# Designing a nanobody against methylated-DNA--protein-cysteine methyltransferase

The target is a bacterial methylated-DNA--protein-cysteine methyltransferase: MFVVDSLIGPLGVSVVEDTVVGVRFGVRPGPAGTHPAAQELAAYFAGELTEFAVPVEMPGGSEFERAVWAEIAKIPYGEMITYGAIATALGDPGAARAVGTACNHNPVPVIVPCHRVVGAGGKMVGFGGGLDRKRKLLELEARVALTRSWG

The starting nanobody, numbered sequentially along its chain, is: QVQLVESGGGLVQAGGSLRLSCAASESLNSMQVMGWFRQAPGPEREFVATITNLDGETYYRNSVKGRFTISRDNAKNTVYLQMNNMKPEDTAVYYCAAVSYGSDGPGNPKLYWGQGTQVTVSS

Predicted complex (target, then binder):
């Protein structure tokens, strides 16, 4: 595991054979990594990267959780979708709360963008790293979207 | 549809101060981020300052830190840019901008820009 400093605090990044398998919030300070994910995360937090290219594998999870994480992975930079919209896409429109739980269990947050899932009207309901971190991620992406819409 | 109207631009001597206002046609609570951008002569536009909705976190371009202050008044639906100790390099058209997440289900955030106000700093 290596550590990436960020505007949401230190992030612990776990890698197996060049593949990212975990991101953890609020870790102790530790050694910087040489893996490409360190550079991509630094660029993301600088507002310079909108799509991660590093390989990711999502360890564990139920069949439902994996389906939720697959839908999350499709959410473009600067966009948001609702827990209910994911539930509907998975064929179970009553499952919005269960979708929220699956989002909180995301083993690779930031890179797999569960912060882009919100309640109706854009309400921030939950996030595995806490709502302050979620808000900061969304506000970073909003600021970058403003900069890129210029023209 | 949100409209943003800038005011307060004009001519100021180097070392002087100017305050820009940006009135929004809707509540600032529906805007996730608001801010100021500027364009000097040339193709580049640049970020100046942004302020976030809920806790008022501010971000500044390094060249304006300590001289410029962004603030908001939610009761007036207005964002301000107080510009102190101004320099000729600050001469530009200043634009107010906002990101709003509409109530119409999942989708892209809506991006709004004002028409711009000229700021000229004479030496």
């Amino acid at each position: 595991m290596f550590v990436v400093d960020s505007l949401i605090g230190p992030l612990g990044v776990s890698v197996v054979e060049d593949t990212v398998v975990g991101v953890r919030f609020g870790v102790r300070p530790g050694p910087a990594g040489t893996h490409p994910a360190a550079q991509e995360l630094a660029a993301y937090f600088a507002g310079e990267l909108t799509e991660f290219a590093v390989p990711v594998e999502m360890p564990g999870g139920s069949e439902f959780e994996r389906a939720v994480w697959a839908e999350i992975a499709k959410i473009p930079y600067g966009e948001m979708i609702t827990y209910g919209a994911i539930a509907t896409a998975l064929g179970d429109p009553g499952a919005a709360r269960a979708v929220g739980t699956a989002c909180n269990h995301n083993p690779v947050p930031v890179i797999v963008p569960c912060h882009r899932v919100v309640g109706a009207g854009g309400k921030m309901v939950g996030f595995g790293g806490g709502l302050d971190r979620k808000r900061k991620l969304l506000e970073l992406e909003a600021r970058v979207a403003l900069t890129r819409s210029w023209g | 549809q949100v409209q943003l109207v800038e005011s307060g631009g004009g001519l100021v001597q180097a070392g002087g101060s100017l305050r820009l206002s940006c009135a929004a046609s809707e509540s600032l609570n529906s805007m996730q981020v608001m801010g100021w951008f500027r364009q000097a002569p040339g193709p580049e536009r640049e970020f100046v300052a942004t302020i976030t909705n809920l806790d008022g976190e501010t971000y500044y371009r390094n060249s304006v830190k300590g001289r410029f202050t962004i603030s908001r008044d939610n009761a007036k639906n207005t964002v301000y840019l107080q510009m102190n100790n101004m320099k000729p390099e600050d001469t530009a058209v200043y634009y107010c901008a906002a990101v709003s997440y509409g109530s119409d289900g999942p989708g892209n955030p809506k991006l709004y820009w004002g028409q711009g106000t000229q700021v000229t700093v004479s030496s």

All structures here, and all verdicts on whether binding rises, falls or holds, are computed rather than measured.

## Step 1: N53Q

Could N53Q, in CDR2, weaken the interaction with the target?

Prediction: Unlikely; it should stay similar. N53 only grazes the target's E139, and glutamine, the same amide on a longer stalk, does likewise. The starting sequence remains the best design so far.

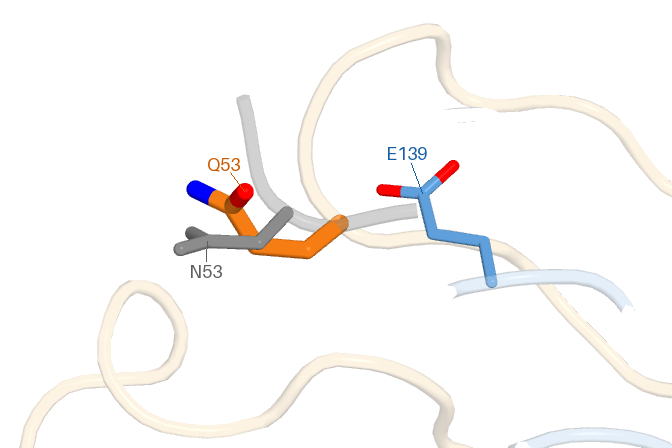
N53Q beside the target's E139, with the old side chain gray, the new one orange and target residues blue. Dashes in these pictures mark polar contacts in a single prediction; the text goes by what most predictions agree on, which may be fewer bonds.

## Step 2: T52P + N53Y + Y101R

Suppose T52P + N53Y + Y101R were present. Would the nanobody become a poorer binder?

Prediction: No, about as good as before. In CDR2, P52 leans more firmly on the target's E139, while Y53 finds no lasting partner. In CDR3, R101 gives up the tyrosine's contact with the target's M80 and merely brushes G122. Small gains and losses may cancel, and none of these substitutions is kept.

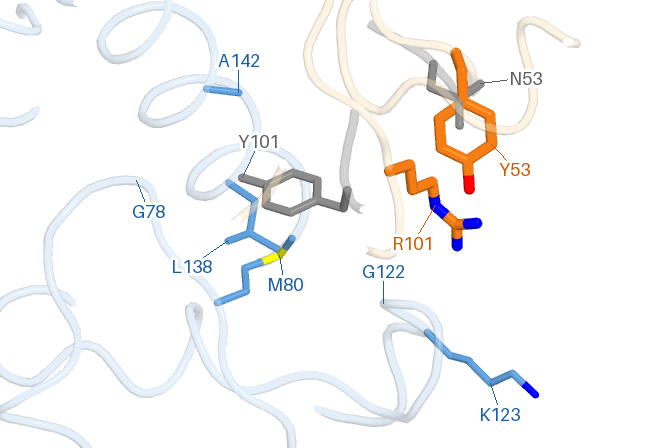
Y101R and N53Y, with target residues including M80, G122 and A142.

## Step 3: D55K + G107N + L111W

Is D55K + G107N + L111W something we would regret ordering, binding-wise?

Prediction: Probably; binding gets far worse. The variant cannot be placed reliably, so only the old contacts offer clues. D55 in CDR2 forms a salt bridge with the target's R135, which lysine could repel. In CDR3, G107 hydrogen-bonds backbone to backbone with the target's M80, and L111 nestles against A145, L146 and S149, where tryptophan may be too bulky. Any of the three could be responsible, and all are dropped.

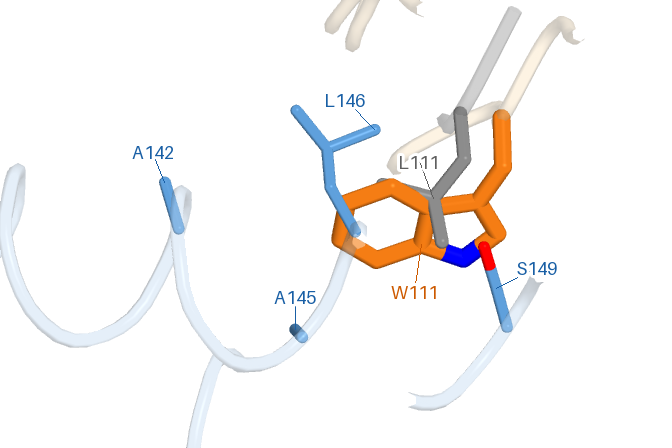
L111W with the target's A142, A145, L146 and S149.

## Step 4: P109Y

Could P109Y, in CDR3, give the binder a tighter hold on the target?

Prediction: No, the hold stays similar. Proline and tyrosine both rest against the target's G78. The aromatic ring seems to find nothing extra there, and P109 stays.

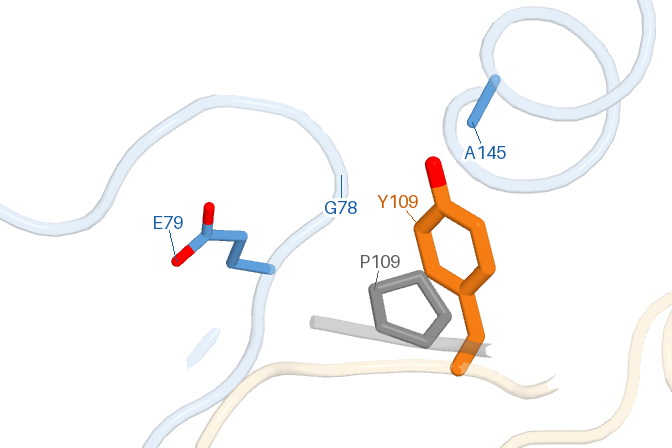
P109Y with the target's G78, E79 and A145.

## Step 5: L54V

Could L54V, in CDR2, weaken the interaction?

Prediction: Unlikely; little should change. Valine lies against the target's R135 just as leucine does, so a shorter nonpolar side chain appears sufficient for this contact. L54 is retained.

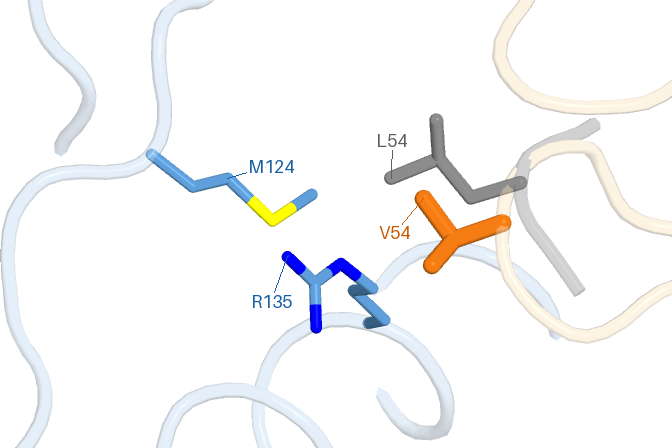
L54V with the target's M124 and R135.

## Step 6: V33I + A97T + G107Y

Suppose the binder carried V33I + A97T + G107Y. Would it bind more poorly?

Prediction: Yes, more poorly, and no dependable binding arrangement emerges. V33 in CDR1 and A97 in CDR3 sit against the target's helical A142 and L146, respectively, while G107 pairs with the M80 backbone. Every replacement is larger, so crowding is plausible, but this step cannot say where. The set is discarded.

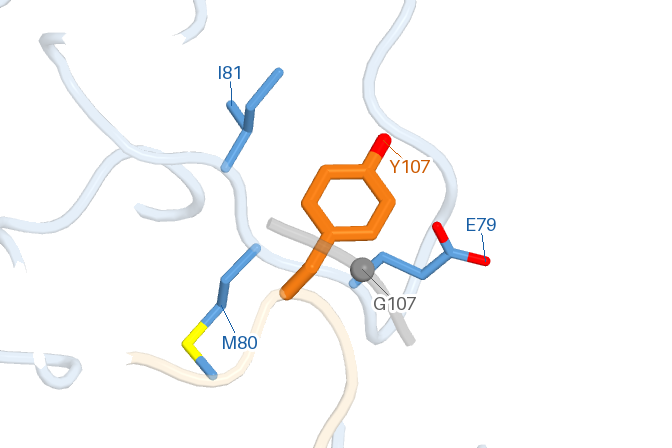
G107Y with the target's E79, M80 and I81.

## Step 7: V33I

Would we regret ordering V33I alone?

Prediction: Probably; binding gets worse. Again the complex cannot be modelled with confidence. Valine's fit against the target's A142 may leave little room for an extra carbon. This substitution could by itself explain the previous step's decline, and the starting sequence still stands.

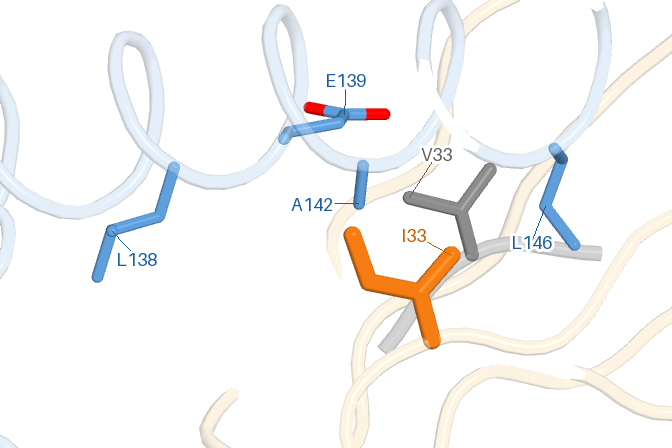
V33I with the target's L138, E139, A142 and L146.

## Step 8: T50G + T52N + L54I

Could T50G + T52N + L54I, all in CDR2, tighten the hold?

Prediction: No, the hold becomes far looser. The original residues meet one target helix: T50 at R143, T52 lightly at E139 and L54 at R135. Glycine removes a side chain and adds flexibility, which might unsettle the loop. With no trustworthy model of the variant, the cause stays open, and none is kept.

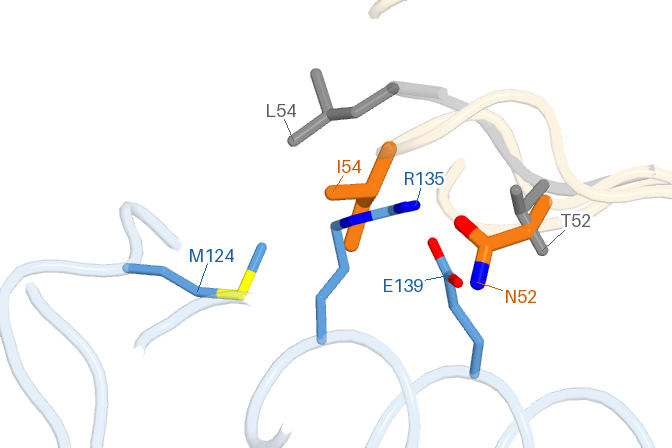
L54I and T52N laid onto the earlier design's pose, with the target's M124, R135 and E139.

## Step 9: T50V + Y101F + G107Y

Could T50V + Y101F + G107Y weaken the interaction?

Prediction: Unlikely; it should stay about level. V50 keeps threonine's contact with the target's R143, and Y107 preserves the backbone bond to M80. F101, lacking the hydroxyl, reaches beyond M80 to the target's M124, L138 and A142. More contacts do not amount to a better design here, and the set is left behind, though it shows that position 107 can accommodate a large side chain.

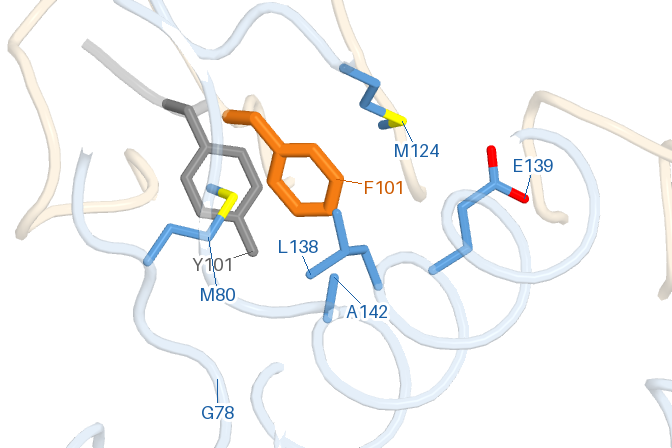
Y101F with target residues including M80, M124, L138 and A142.

## Step 10: Q32A + G105S + L111I

Suppose Q32A + G105S + L111I were present. Would this be a poorer binder?

Prediction: No, a better one. The contacts do not readily explain why. In CDR1, A32 only skims the target's E139 and A142, whereas glutamine lay against E139. In CDR3, position 105 has no stable partner before or after, and I111 keeps only L146 of leucine's three target neighbors.

Elsewhere, the binder's D55 gains a salt bridge to K136, and contact with the target's W150 shifts from framework Q39 to F37. Serine may steady the loop, but credit belongs to the trio, which is carried forward in the new best design so far.

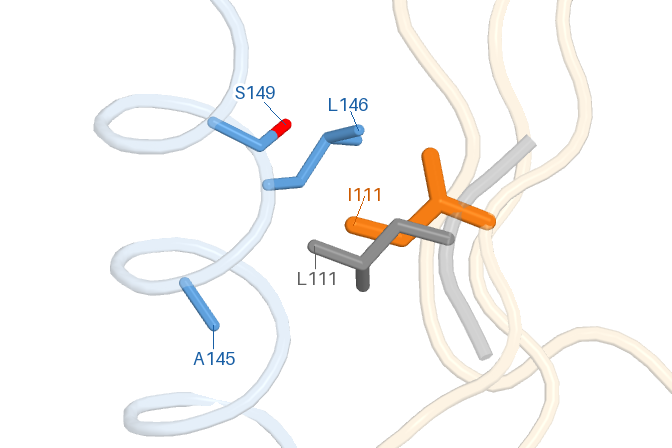
L111I with the target's A145, L146 and S149.

## Step 11: G107L + N108R

Is G107L + N108R, in CDR3, an order we would regret?

Prediction: No, it improves binding greatly. L107 keeps the backbone bond to the target's M80 and adds nonpolar contact with M80 and V118, which glycine could not supply. R108 lies along the target's E79 as asparagine did, but its positive charge adds a salt bridge.

In CDR2, T52 gains a hydrogen bond to the target's E139, while D55 loses its bridge to K136 and sits near the like-charged E139. Both substitutions plausibly suit the target's loop, though their shares cannot be separated. Both are kept.

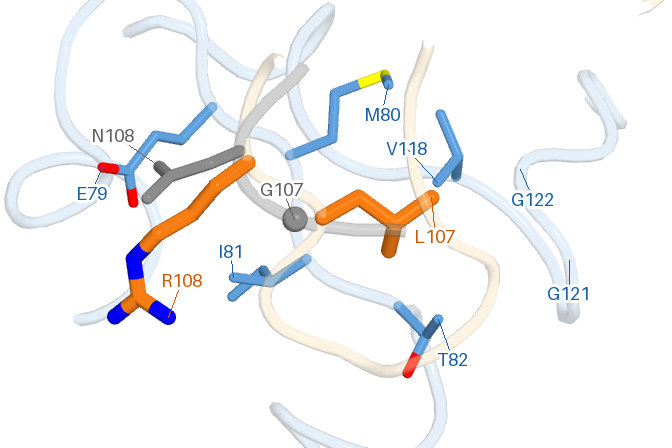
G107L and N108R with target residues including E79, M80 and V118.

## Step 12: S105A + L107N

Could S105A + L107N give a tighter hold?

Prediction: No, a far looser one. In the best design so far, S105 now touches the target's T82 and hydrogen-bonds to its backbone; alanine does neither. N107 maintains the backbone bond and contact with M80 but loses V118, and a polar amide probably suits that greasy patch poorly. The bond from the binder's T52 to E139 also disappears. S105 and L107 stay.

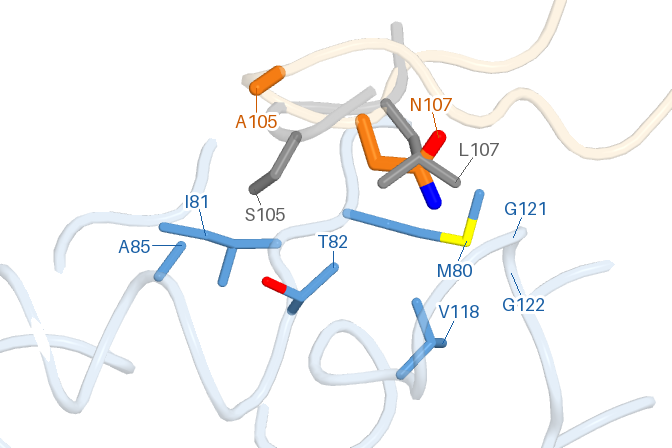
L107N and S105A with target residues including M80, T82 and V118.

## Step 13: Y59W + A97F + V99K

Could Y59W + A97F + V99K weaken the interaction?

Prediction: Yes, it likely weakens it greatly, leaving no credible placement on the target. Y59 in CDR2 rests on the target's R143, while A97 and V99 in CDR3 cover L146, with V99 also touching A142. Larger rings may clash, and lysine would bring a charge onto a nonpolar surface. These are untested explanations, and all three substitutions are dropped.

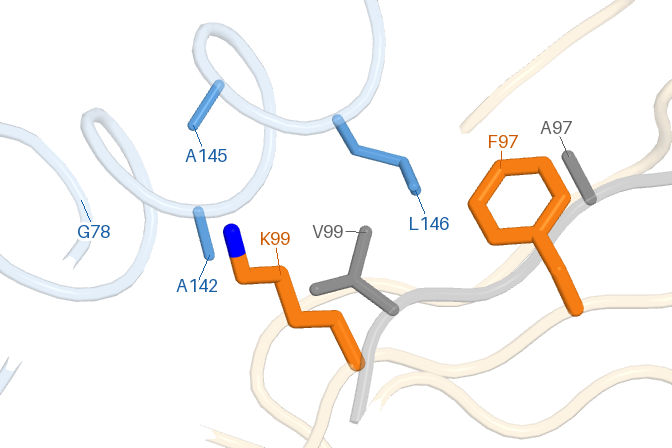
V99K and A97F with the target's G78, A142, A145 and L146.

## Step 14: D55T

Suppose D55T were present in CDR2. Would the binder become poorer?

Prediction: No, it becomes better. Aspartate bridges to the target's R135, but also sits close to the negative D132 and E139. Neutral threonine still touches R135 and hydrogen-bonds to E139 through both side chain and backbone. The binder's N53 gains a backbone bond to E139, and L54 gains contact with M124 and E139.

Relieving repulsion and adding hydrogen bonds apparently outweighs the lost salt bridge. D55T joins the best design so far.

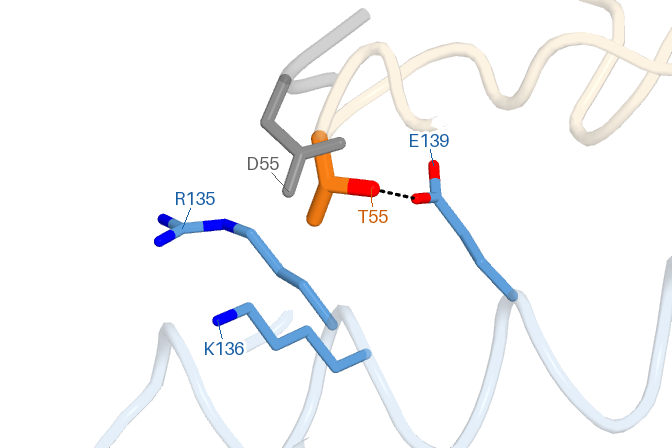
D55T with the target's R135, K136 and E139.

## Step 15: V33I + P106L

Would we regret ordering V33I + P106L on this background?

Prediction: Probably; binding gets far worse. Locally, little changes: I33 meets the target's A142 and R143 as valine does, and L106, like proline, only skirts E79, M80 and I81. However, the binder's N53 and L54 lose their backbone bonds to E139. Isoleucine may nudge the helix away from CDR2, consistent with step 7, though losing proline's rigidity could contribute. Neither is kept.

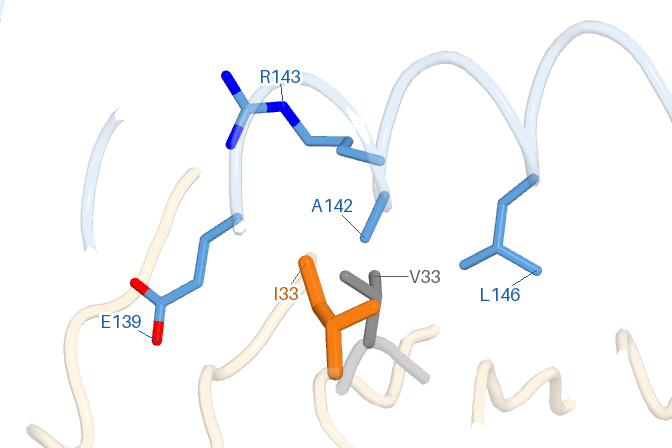
V33I with the target's E139, A142, R143 and L146.

## Step 16: L54N + S105T + R108L

Could L54N + S105T + R108L tighten the hold?

Prediction: No, it loosens it. N54 adds a side-chain hydrogen bond to the target's E139 but loses leucine's contact with M124, while the binder's N53 and T55 lose backbone bonds to E139. T105 preserves the bond to the target's T82 backbone. L108 touches E79 but cannot form a salt bridge. The losses at either site could explain the decline, and the set is dropped.

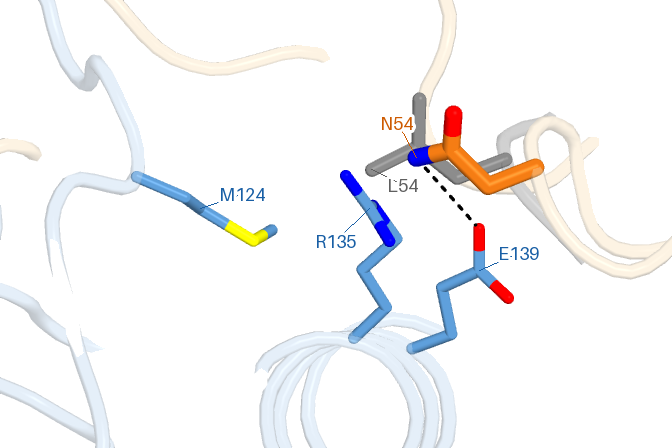
L54N with the target's M124, R135 and E139.

## The final design

The best design overall comes from step 14 and carries Q32A + D55T + G105S + G107L + N108R + L111I. It has a confidently modelled interface and is predicted to bind far better than the start.

Its sequence is: QVQLVESGGGLVQAGGSLRLSCAASESLNSMAVMGWFRQAPGPEREFVATITNLTGETYYRNSVKGRFTISRDNAKNTVYLQMNNMKPEDTAVYYCAAVSYGSDSPLRPKIYWGQGTQVTVSS

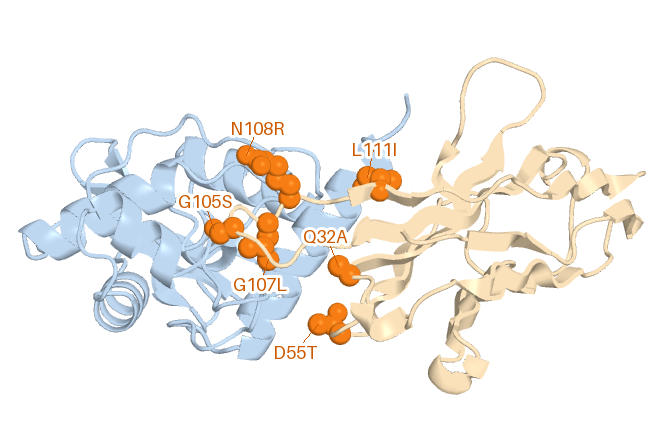
The whole final complex, with the target pale blue, the binder pale orange and side chains that differ from the start as orange spheres.

## What this target wants from a binder

Along the target's loop from G78 to T82, the predictions favor a CDR3 that pairs its backbone with M80. They favor leucine at 107 against M80 and nearby V118, a positive residue at 108 facing E79, and a small hydroxyl side chain at 105 for the T82 backbone. These preferences come from combined substitutions, so their individual weights are uncertain.

Around the target's E139, they favor neutral hydrogen-bond donors: threonines at binder positions 52 and 55, supported by the backbone of 53 to 55, with a nonpolar residue at 54. Farther along that helix, compact nonpolar side chains at binder positions 33, 97, 99 and 111 cover A142 and L146. T50 and Y59 meet the target's R143, while framework F37 covers L146 and T147 and R45 holds W150.

The predictions argue most directly against isoleucine at 33 and against keeping a negative charge at 55. More tentatively, they disfavor lysine at 55, asparagine at 107, bulk or charge against the target's L146, and changes that disturb CDR2's hydrogen bonds to E139.